User: The target is a DUF5615 domain-containing protein from Pedobacter.

Target sequence: MNTFTNDWEFWLDENISPIIAKWLMEEINIKCISFHFLKLNKTSDIEVYNLARSKEKVIVISKDSDFPELVAWKGTPPKVIFLKFGNCSNKKFYEKLKSKIYDAMEELIYGDLDIFEINKD

Starting minibinder sequence: MKELLEIKRQAEEHFRELREIQNAGDGKEIAYRKIMKLARKIFDTYLWLMRYAERMRGKMTKEEYRLWMKLKAFLRFIGSGLYELYEEVIQ

Folding the sequences together gives this model.
């Protein structure tokens, strides 16, 4: 178990393939939940935000600006990893996320950032 | 420090715009459009502030860090005030 993130959950936005959550849990050993299945049940972004807020130790991983905008507007928690890289294979997507995720966790969990951007390099 | 001062200028402009919306007496449709436009501006400035801190990790002076924390709090304050207006308009 990764004690660095023992109490924190990572919630992956609906437009991120559930396979990414699986790979993160298997390789990085973090607790991941994919919205993909929640959105199939028509749970709104604001409802997900409110759930994350009540749970407190949540980092939302998002490809679009909707969740980062909610955090900027309504506050933290939750914290956000904002992915600013385009469509690519799940493997390339995962490798990019993996390359930055420890820095993101450090800044969001122990630092002062509320939103950590991962850009296309 | 120059970049933080520009972020500060933008935040001050956002606050003035918030006050203008509060005082305008516009109908709901016009007010809603102004609110959503300002919300985007605040978000863009907030992201810039986050990117600044990430780029300057370990390199900010104590004075810069103090200003950065103040600007974060100020943008949150403006966002909260704008959200209150948003809630009034959508009722």
């Amino acid at each position: 178990m990764n004690t660095f993130t023992n109490d924190w959950e990572f919630w992956l936005d609906e437009n991120i393939s559930p396979i990414i959550a699986k790979w993160l849990m298997e390789e990085i050993n973090i607790k991941c939940i994919s919205f993909h299945f929640l959105k199939l049940n028509k749970t709104s972004d604001i409802e997900v935000y409110n759930l994350a807020r009540s749970k407190e130790k949540v980092i939302v991983i998002s490809k679009d600006s909707d969740f980062p905008e909610l955090v900027a507007w309504k506050g933290t928690p939750p914290k956000v990893i904002f992915l600013k890289f385009g469509n690519c294979s799940n493997k390339k997507f995962y490798e990019k996320l993996k390359s930055k995720i420890y820095d993101a966790m450090e800044e969001l969990i122990y630092g002062d950032l509320d939103i950590f951007e991962i850009n296309k390099d | 420090m120059k970049e933080l001062l520009e972020i500060k200028r933008q935040a001050e402009e956002h606050f003035r715009e918030l006050r203008e919306i509060q005082n305008a007496g516009d109908g709901k449709e016009i007010a809603y459009r102004k609110i959503m436009k300002l919300a985007r501006k605040i978000f863009d400035t907030y992201l810039w502030l986050m990117r600044y801190a990430e780029r300057m990790r370990g390199k900010m002076t104590k004075e810069e860090y103090r200003l950065w924390m103040k600007l974060k709090a100020f943008l949150r304050f403006i966002g909260s005030g704008l959200y209150e207006l948003y809630e009034e308009v959508i009722q």

All structures and outcomes here are computed predictions, untested by experiment.

If we introduce R51E, should we expect the binder to improve?

Advisor: No, expect a large decline. Arg51, on the binder's second helix, forms a salt bridge with the target's Glu117, whereas a glutamate hardly reaches that residue. The likely problem is that an attraction gives way to repulsion between negative charges. The starting design remains the parent, meaning the best design so far.

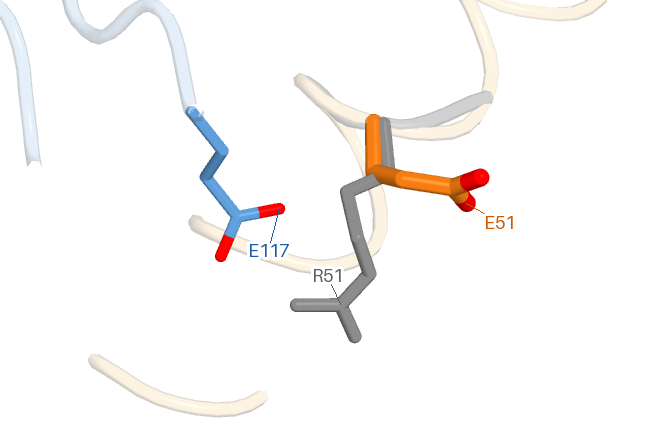
R51E is shown with the old side chain in gray, the new one in orange and the target's Glu117 in blue. Dashes in these pictures mark polar contacts in a single prediction; the description keeps to bonds found in a majority of the models.

User: Is the E88K mutant a better binder than the parent?

Advisor: No, they are predicted to be on par. Position 88 is on the binder's third helix, and neither glutamate nor lysine keeps in contact with the target, which probably explains why the charge reversal matters so little. Glu88 stays.

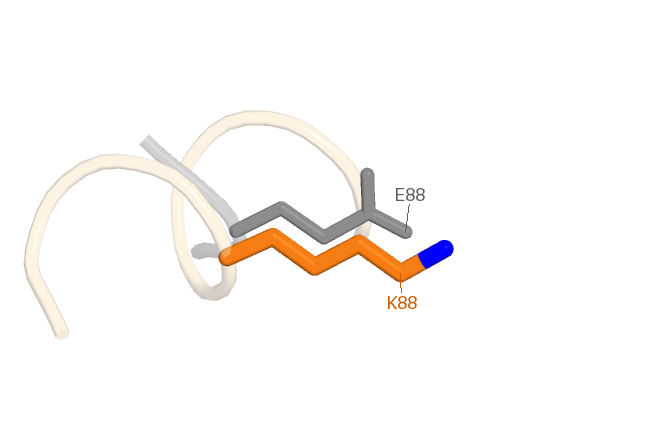
E88K is shown with no target residue near enough to draw.

User: Where does A39R stand relative to the parent in binding the target?

Advisor: Ahead, by prediction, so it becomes the new parent. On the second helix, Ala39 touches only the target's Trp73. Arginine keeps that contact and also reaches the target's Glu69 to form a salt bridge, a plausible source of the gain.

Elsewhere, binder Leu47 now meets target Glu117, and binder Trp68 leaves target Leu113. Binder Arg76 trades its hydrogen bonds to the backbone of the target's Ala72 and Trp73 for a salt bridge with its Asp114.

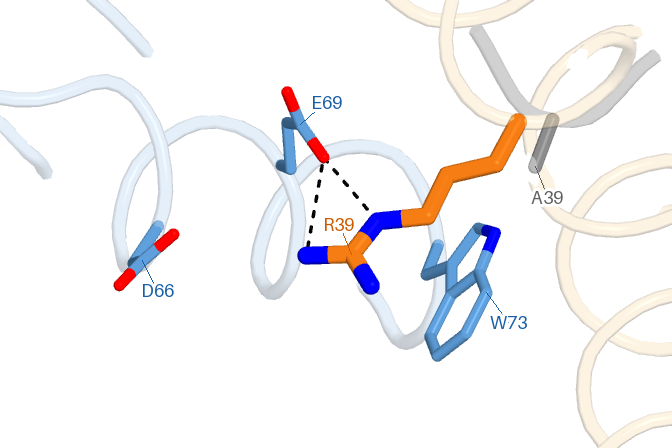
A39R is shown beside the target's Asp66, Glu69 and Trp73.

User: If we add M50Y to this new parent, should we expect an improvement?

Advisor: No, expect a steep decline. Met50, on the second helix, rests against the target's Leu113 and Asp114. Tyrosine keeps these contacts, touches target Ile115 and donates a hydrogen bond to Asp114, so the contacts alone don't explain the loss. Perhaps a rigid ring fits poorly where flexible methionine can adapt. Met50 stays.

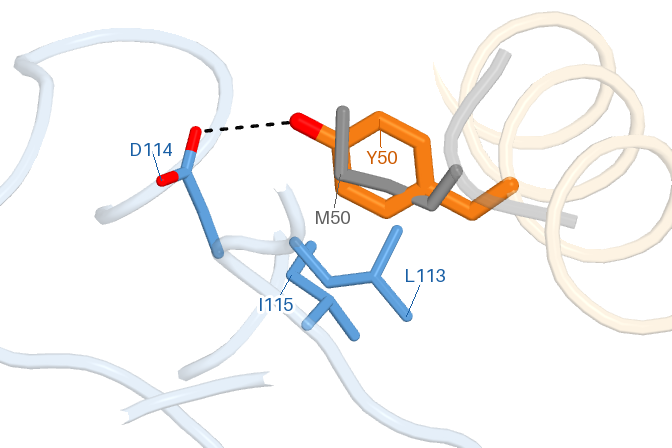
M50Y is shown with the target's Leu113, Asp114 and Ile115.

User: Does the R39K version bind better than the parent?

Advisor: No, the predictions put them on par. Like arginine, lysine lies against the target's Glu69 and Trp73 and forms a salt bridge with Glu69. This suggests that either long, positively charged side chain can do the job. The parent keeps Arg39.

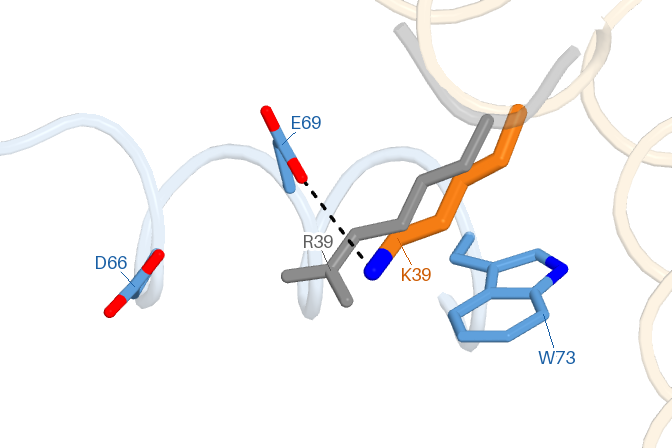
R39K is shown near the target's Asp66, Glu69 and Trp73.

User: Where does F43N fall relative to the parent?

Advisor: Far behind in predicted binding. Phe43, on the second helix, nestles against the target's Ser65, Pro68, Glu69 and Phe82. Asparagine touches only the target's Glu69 and Ala72, with a hydrogen bond to the Glu69 backbone. Other contacts shift in both directions, but the likeliest cause is that a small polar group cannot replace the ring's broad nonpolar surface. Phe43 stays.

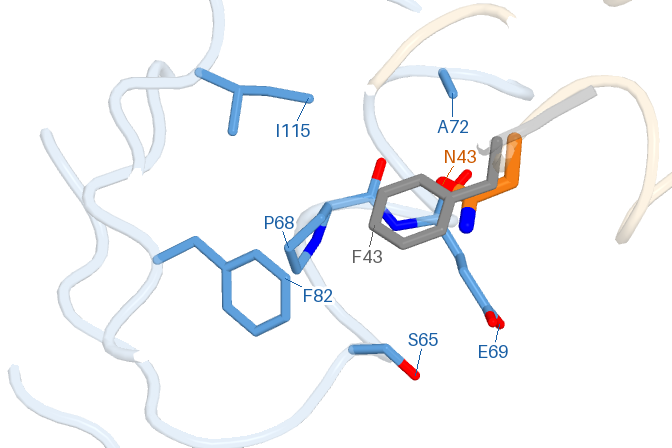
F43N is shown among the target's Ser65, Pro68, Glu69, Ala72, Phe82 and Ile115.

User: Should we expect R39S to improve the binder?

Advisor: No, expect a decline. Serine still touches the target's Trp73, but it is short and uncharged, and it loses both the contact and the salt bridge with the target's Glu69. That supports the idea that reaching this acid is what makes the binder's Arg39 useful.

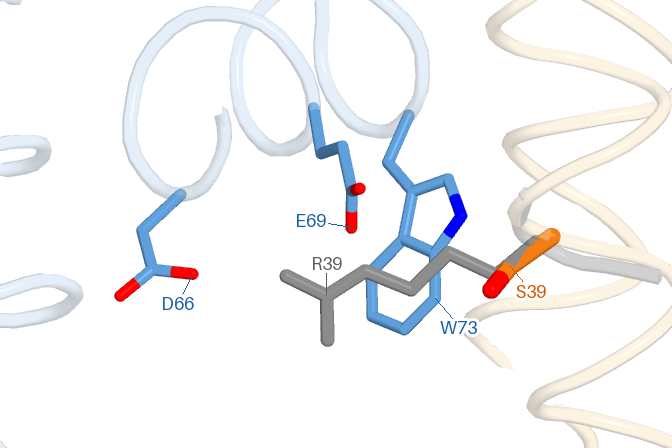
R39S is shown with the target's Asp66, Glu69 and Trp73.

User: Is the R39I mutant a better binder than the parent?

Advisor: No, it is predicted to be poorer. Isoleucine sits against the target's Trp73, as arginine does, but has no charge to offer the target's Glu69 and no longer touches it. Hydrophobic bulk apparently does not make up for the salt bridge, so Arg39 stays.

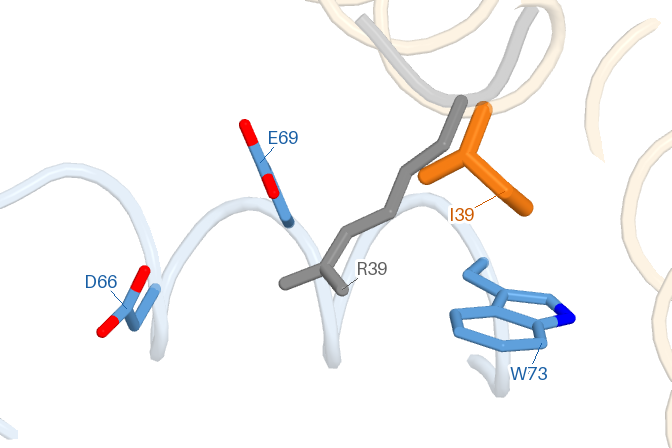
R39I is shown beside the target's Asp66, Glu69 and Trp73.

User: How does M50R compare with the parent?

Advisor: It is predicted to fall far behind. Arginine forms a salt bridge with the target's Asp114 but gives up methionine's packing against that residue and neighboring Leu113. The surrounding interface also shifts: the target's Ile115, for example, loses binder Tyr46 and gains binder Phe43. Taken with the tyrosine result, this suggests that methionine's nonpolar fit is worth more than an added polar bond.

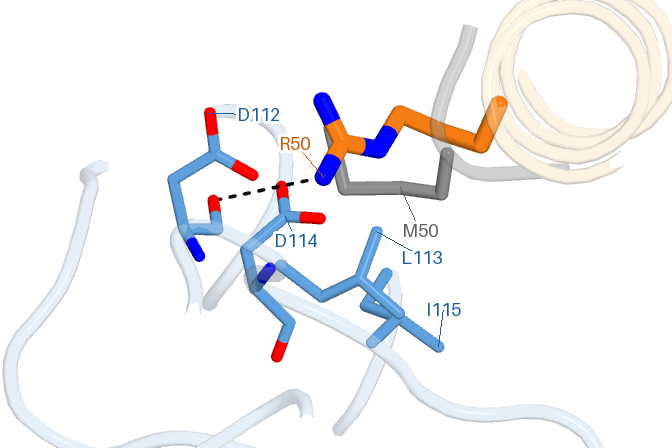
M50R is shown with the target's Asp112, Leu113, Asp114 and Ile115.

User: If we introduce R39W, should binding improve?

Advisor: No, expect it to weaken. Tryptophan touches the target's Glu69 and Trp73, just as arginine does, but offers Glu69 a neutral hydrogen bond in place of the salt bridge. Binder Tyr83 also loses contact with target Lys74, while binder Lys72 settles against target Asp114. Reaching the acid seems insufficient without a positive charge.

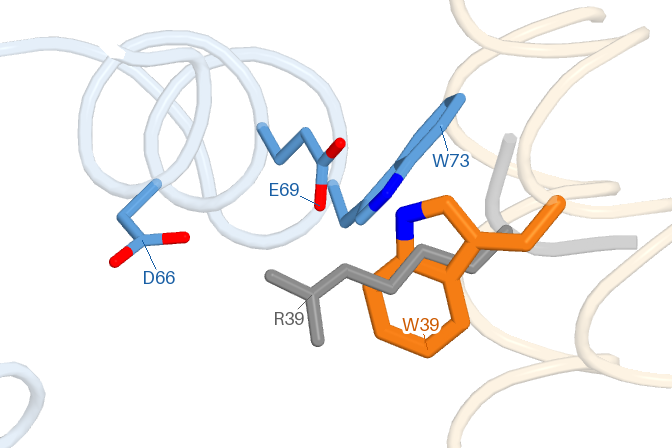
R39W is shown near the target's Asp66, Glu69 and Trp73.

User: Is the K72G version a better binder than the parent?

Advisor: No, it is modelled as a poorer one. Lys72, on the third helix, donates a hydrogen bond to the backbone of the target's Asp112 and pairs with its Asp114 in a salt bridge. Glycine makes no lasting contact, and binder Arg76 also leaves target Gly75. Losing the hold on this acidic loop probably hurts, and glycine may loosen the helix too. Lys72 stays.

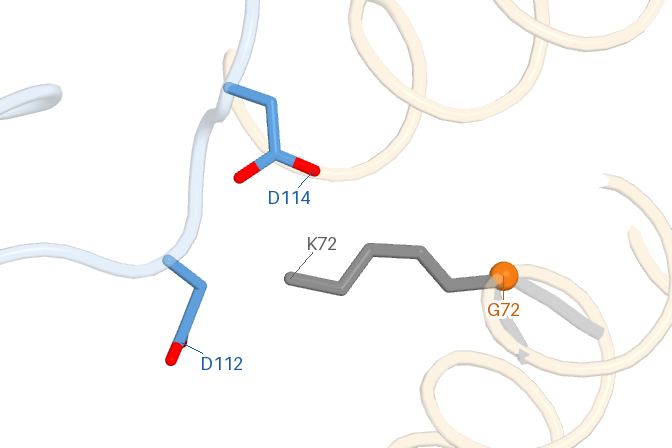
K72G is shown with the target's Asp112 and Asp114.

User: Where does L47M stand against the parent?

Advisor: Level with it, by prediction. Leucine and methionine at this second-helix position both touch the target's Phe82, Ile115 and Glu117, so a similarly sized hydrophobic side chain appears to serve equally well. A backbone hydrogen bond appears between binder Gly79 and target Trp73 without a clear benefit. Leu47 stays.

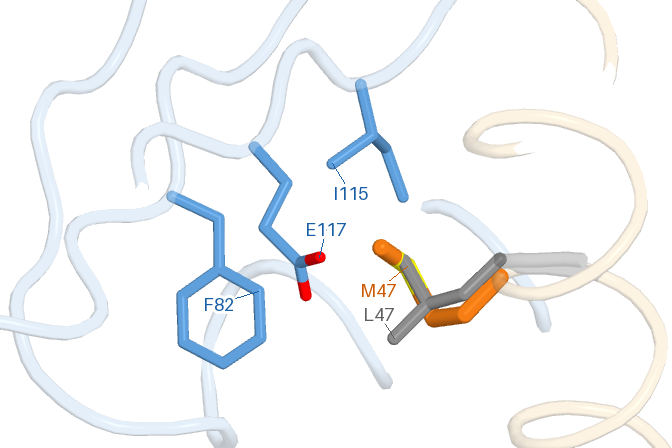
L47M is shown beside the target's Phe82, Ile115 and Glu117.

User: Should we expect an improvement from R39N?

Advisor: No, expect a large decline. The mutant cannot be placed reliably on the target, so its contacts are unknown. Short, neutral asparagine would give up arginine's salt bridge with the target's Glu69, but so does serine, and that loss alone doesn't explain the size of this drop.

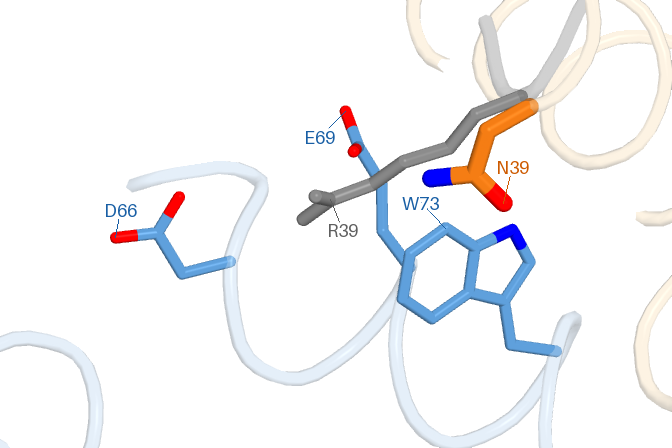
R39N is laid onto the parent's pose, with the target's Asp66, Glu69 and Trp73.

User: Does K72H make a better binder than the parent?

Advisor: No, they are expected to be on par. Histidine loses lysine's bond to the backbone of the target's Asp112 and replaces the salt bridge to its Asp114 with a hydrogen bond. Set against the glycine result, this suggests that a polar link to Asp114 may be enough. The parent keeps Lys72.

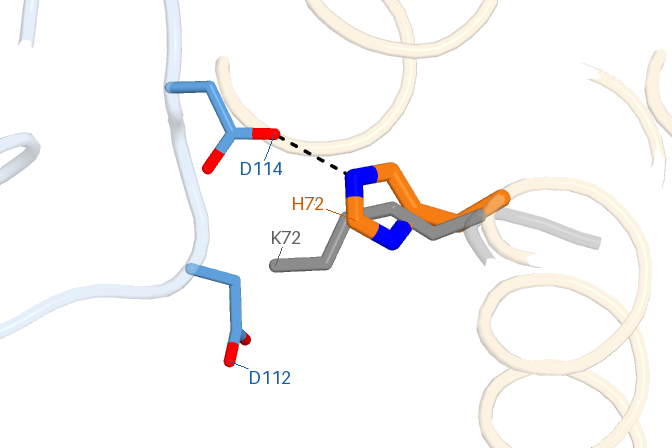
K72H is shown near the target's Asp112 and Asp114.

User: Where does the R51N mutant stand relative to the parent?

Advisor: Level in predicted binding. In this parent, Arg51 forms a salt bridge with the target's Glu117 but also sits near its positively charged Lys84. Asparagine still touches Glu117, now with a hydrogen bond, and avoids the like charge. These effects may cancel, though contacts shift elsewhere too. Glutamate's poor showing here therefore probably reflects more than a missing salt bridge. Arg51 stays.

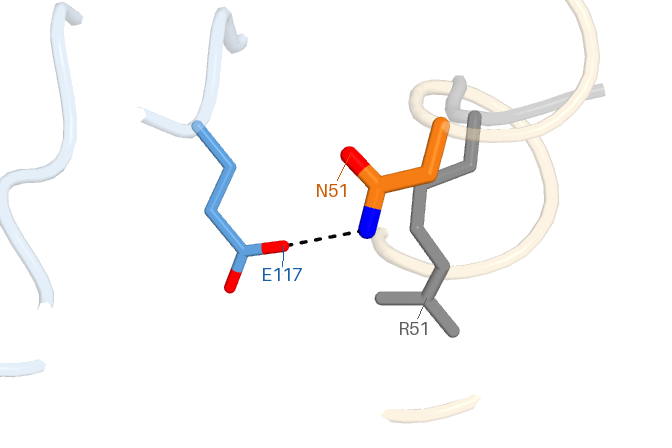
R51N is shown with the target's Glu117.

User: If we introduce M36G, should we expect the binder to improve?

Advisor: No, expect no meaningful change. Met36, on the second helix, touches the target's Trp73 in the starting design, but it has no persistent contact in the current parent, and neither does glycine. There seems to be little to lose, and binder Arg76 regains its hydrogen bond to the backbone of target Ala72 without evident benefit. Met36 stays.

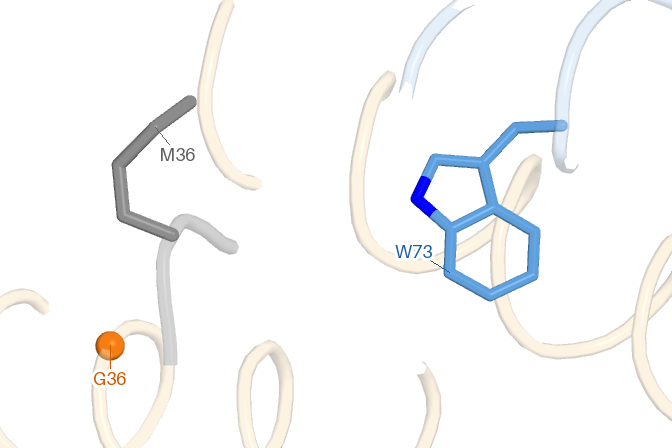
M36G is shown beside the target's Trp73.

User: Is the E54Q version a better binder than the parent?

Advisor: Yes, it is predicted to be better, and it becomes the parent, with Arg39 retained. Glu54, on the second helix, touches only the target's Phe116. Glutamine keeps that contact, adds the target's Leu113 and forms a hydrogen bond to the backbone of its Glu117. An amide can donate a hydrogen bond where a carboxylate cannot, and shedding a negative charge probably suits this acidic surface.

Other gains may contribute: binder Arg57 forms a salt bridge with target Asp103, and the binder's Trp68 and Met69 meet the target's Leu113 and Asp112, respectively. Meanwhile, binder Phe43 leaves target Phe82, and binder Leu47 leaves target Glu117.

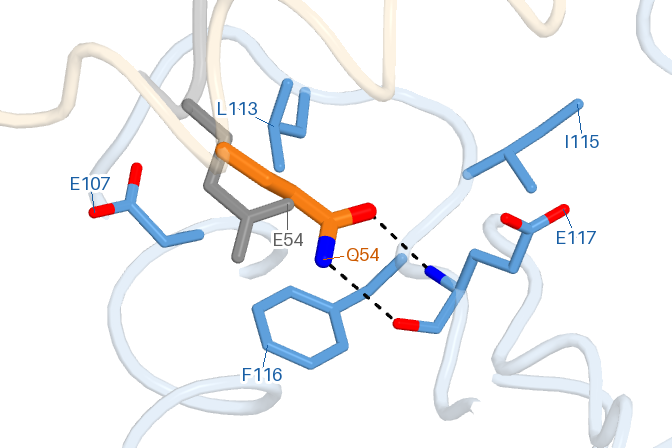
E54Q is shown among the target's Glu107, Leu113, Ile115, Phe116 and Glu117.

User: Where does M69K stand relative to this new parent?

Advisor: Level with it in the predictions. Met69, on the third helix, leans on the target's Asp112. Lysine could in principle pair with that acid but only grazes it, and binder Tyr65 stops packing against it too. These packing contacts appear to contribute little. Met69 stays.

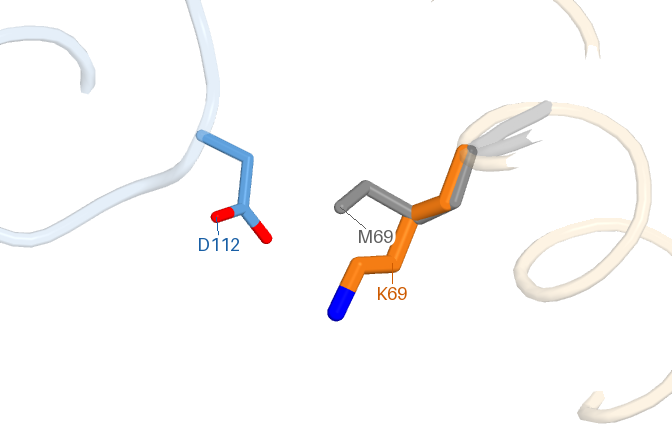
M69K is shown with the target's Asp112.

User: Should we expect R33K to improve binding?

Advisor: No, expect essentially the same binding. Neither arginine nor lysine at this second-helix position makes a sustained contact with the target, and the charge is preserved, so the interface presumably has little reason to change. Arg33 stays.

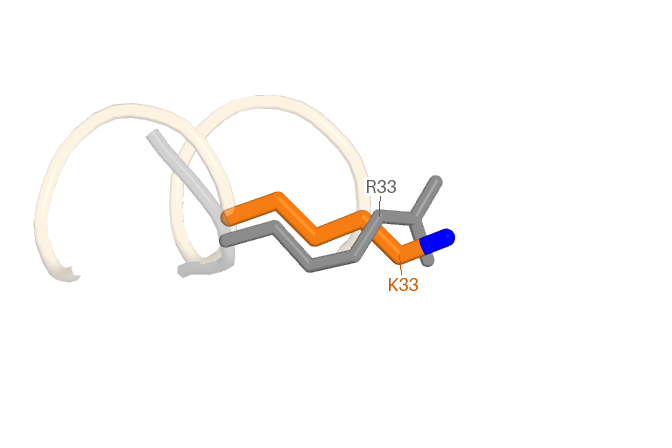
R33K is shown with no target residue close enough to draw.

User: Which design is best overall?

Advisor: The one carrying A39R and E54Q. It is predicted to bind far better than the starting design, and its interface is modelled with confidence.

Final sequence: MKELLEIKRQAEEHFRELREIQNAGDGKEIAYRKIMKLRRKIFDTYLWLMRYAQRMRGKMTKEEYRLWMKLKAFLRFIGSGLYELYEEVIQ

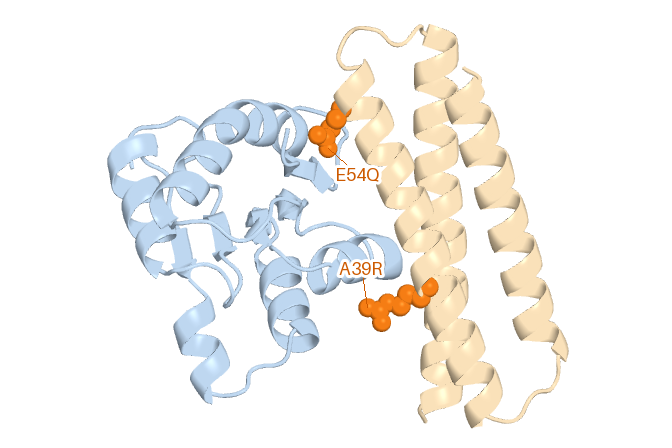
The whole final complex is shown with the target in pale blue, the binder in pale orange and the side chains changed by A39R and E54Q as orange spheres.

User: What does this target want from a binder?

Advisor: The predictions favor nonpolar packing surrounded by positive or neutral polar groups that suit the target's acids. On the binder's second helix, that means phenylalanine at 43 against the target's helix around Pro68, leucine or methionine at 47 against its Phe82 and Ile115, and methionine at 50 against its Leu113 and Asp114.

Around these, they favor arginine or lysine at binder position 39, to lie against the target's Trp73 and pair with its Glu69, and glutamine at 54, to bond with the target's backbone at Glu117. Binder positions 51 and 72 seem to need a polar partner for the target's Glu117 and Asp114, respectively: arginine or asparagine serves at 51, and lysine or histidine at 72. Binder positions 33, 36, 69 and 88 tolerate the mutation tried at each.

The predictions argue against glutamate at 51, asparagine at 43, glycine at 72 and the uncharged residues tried at 39, especially asparagine. They also disfavor tyrosine or arginine at 50, where a new hydrogen bond or salt bridge appears to be a poor trade for a nonpolar side chain that already fits.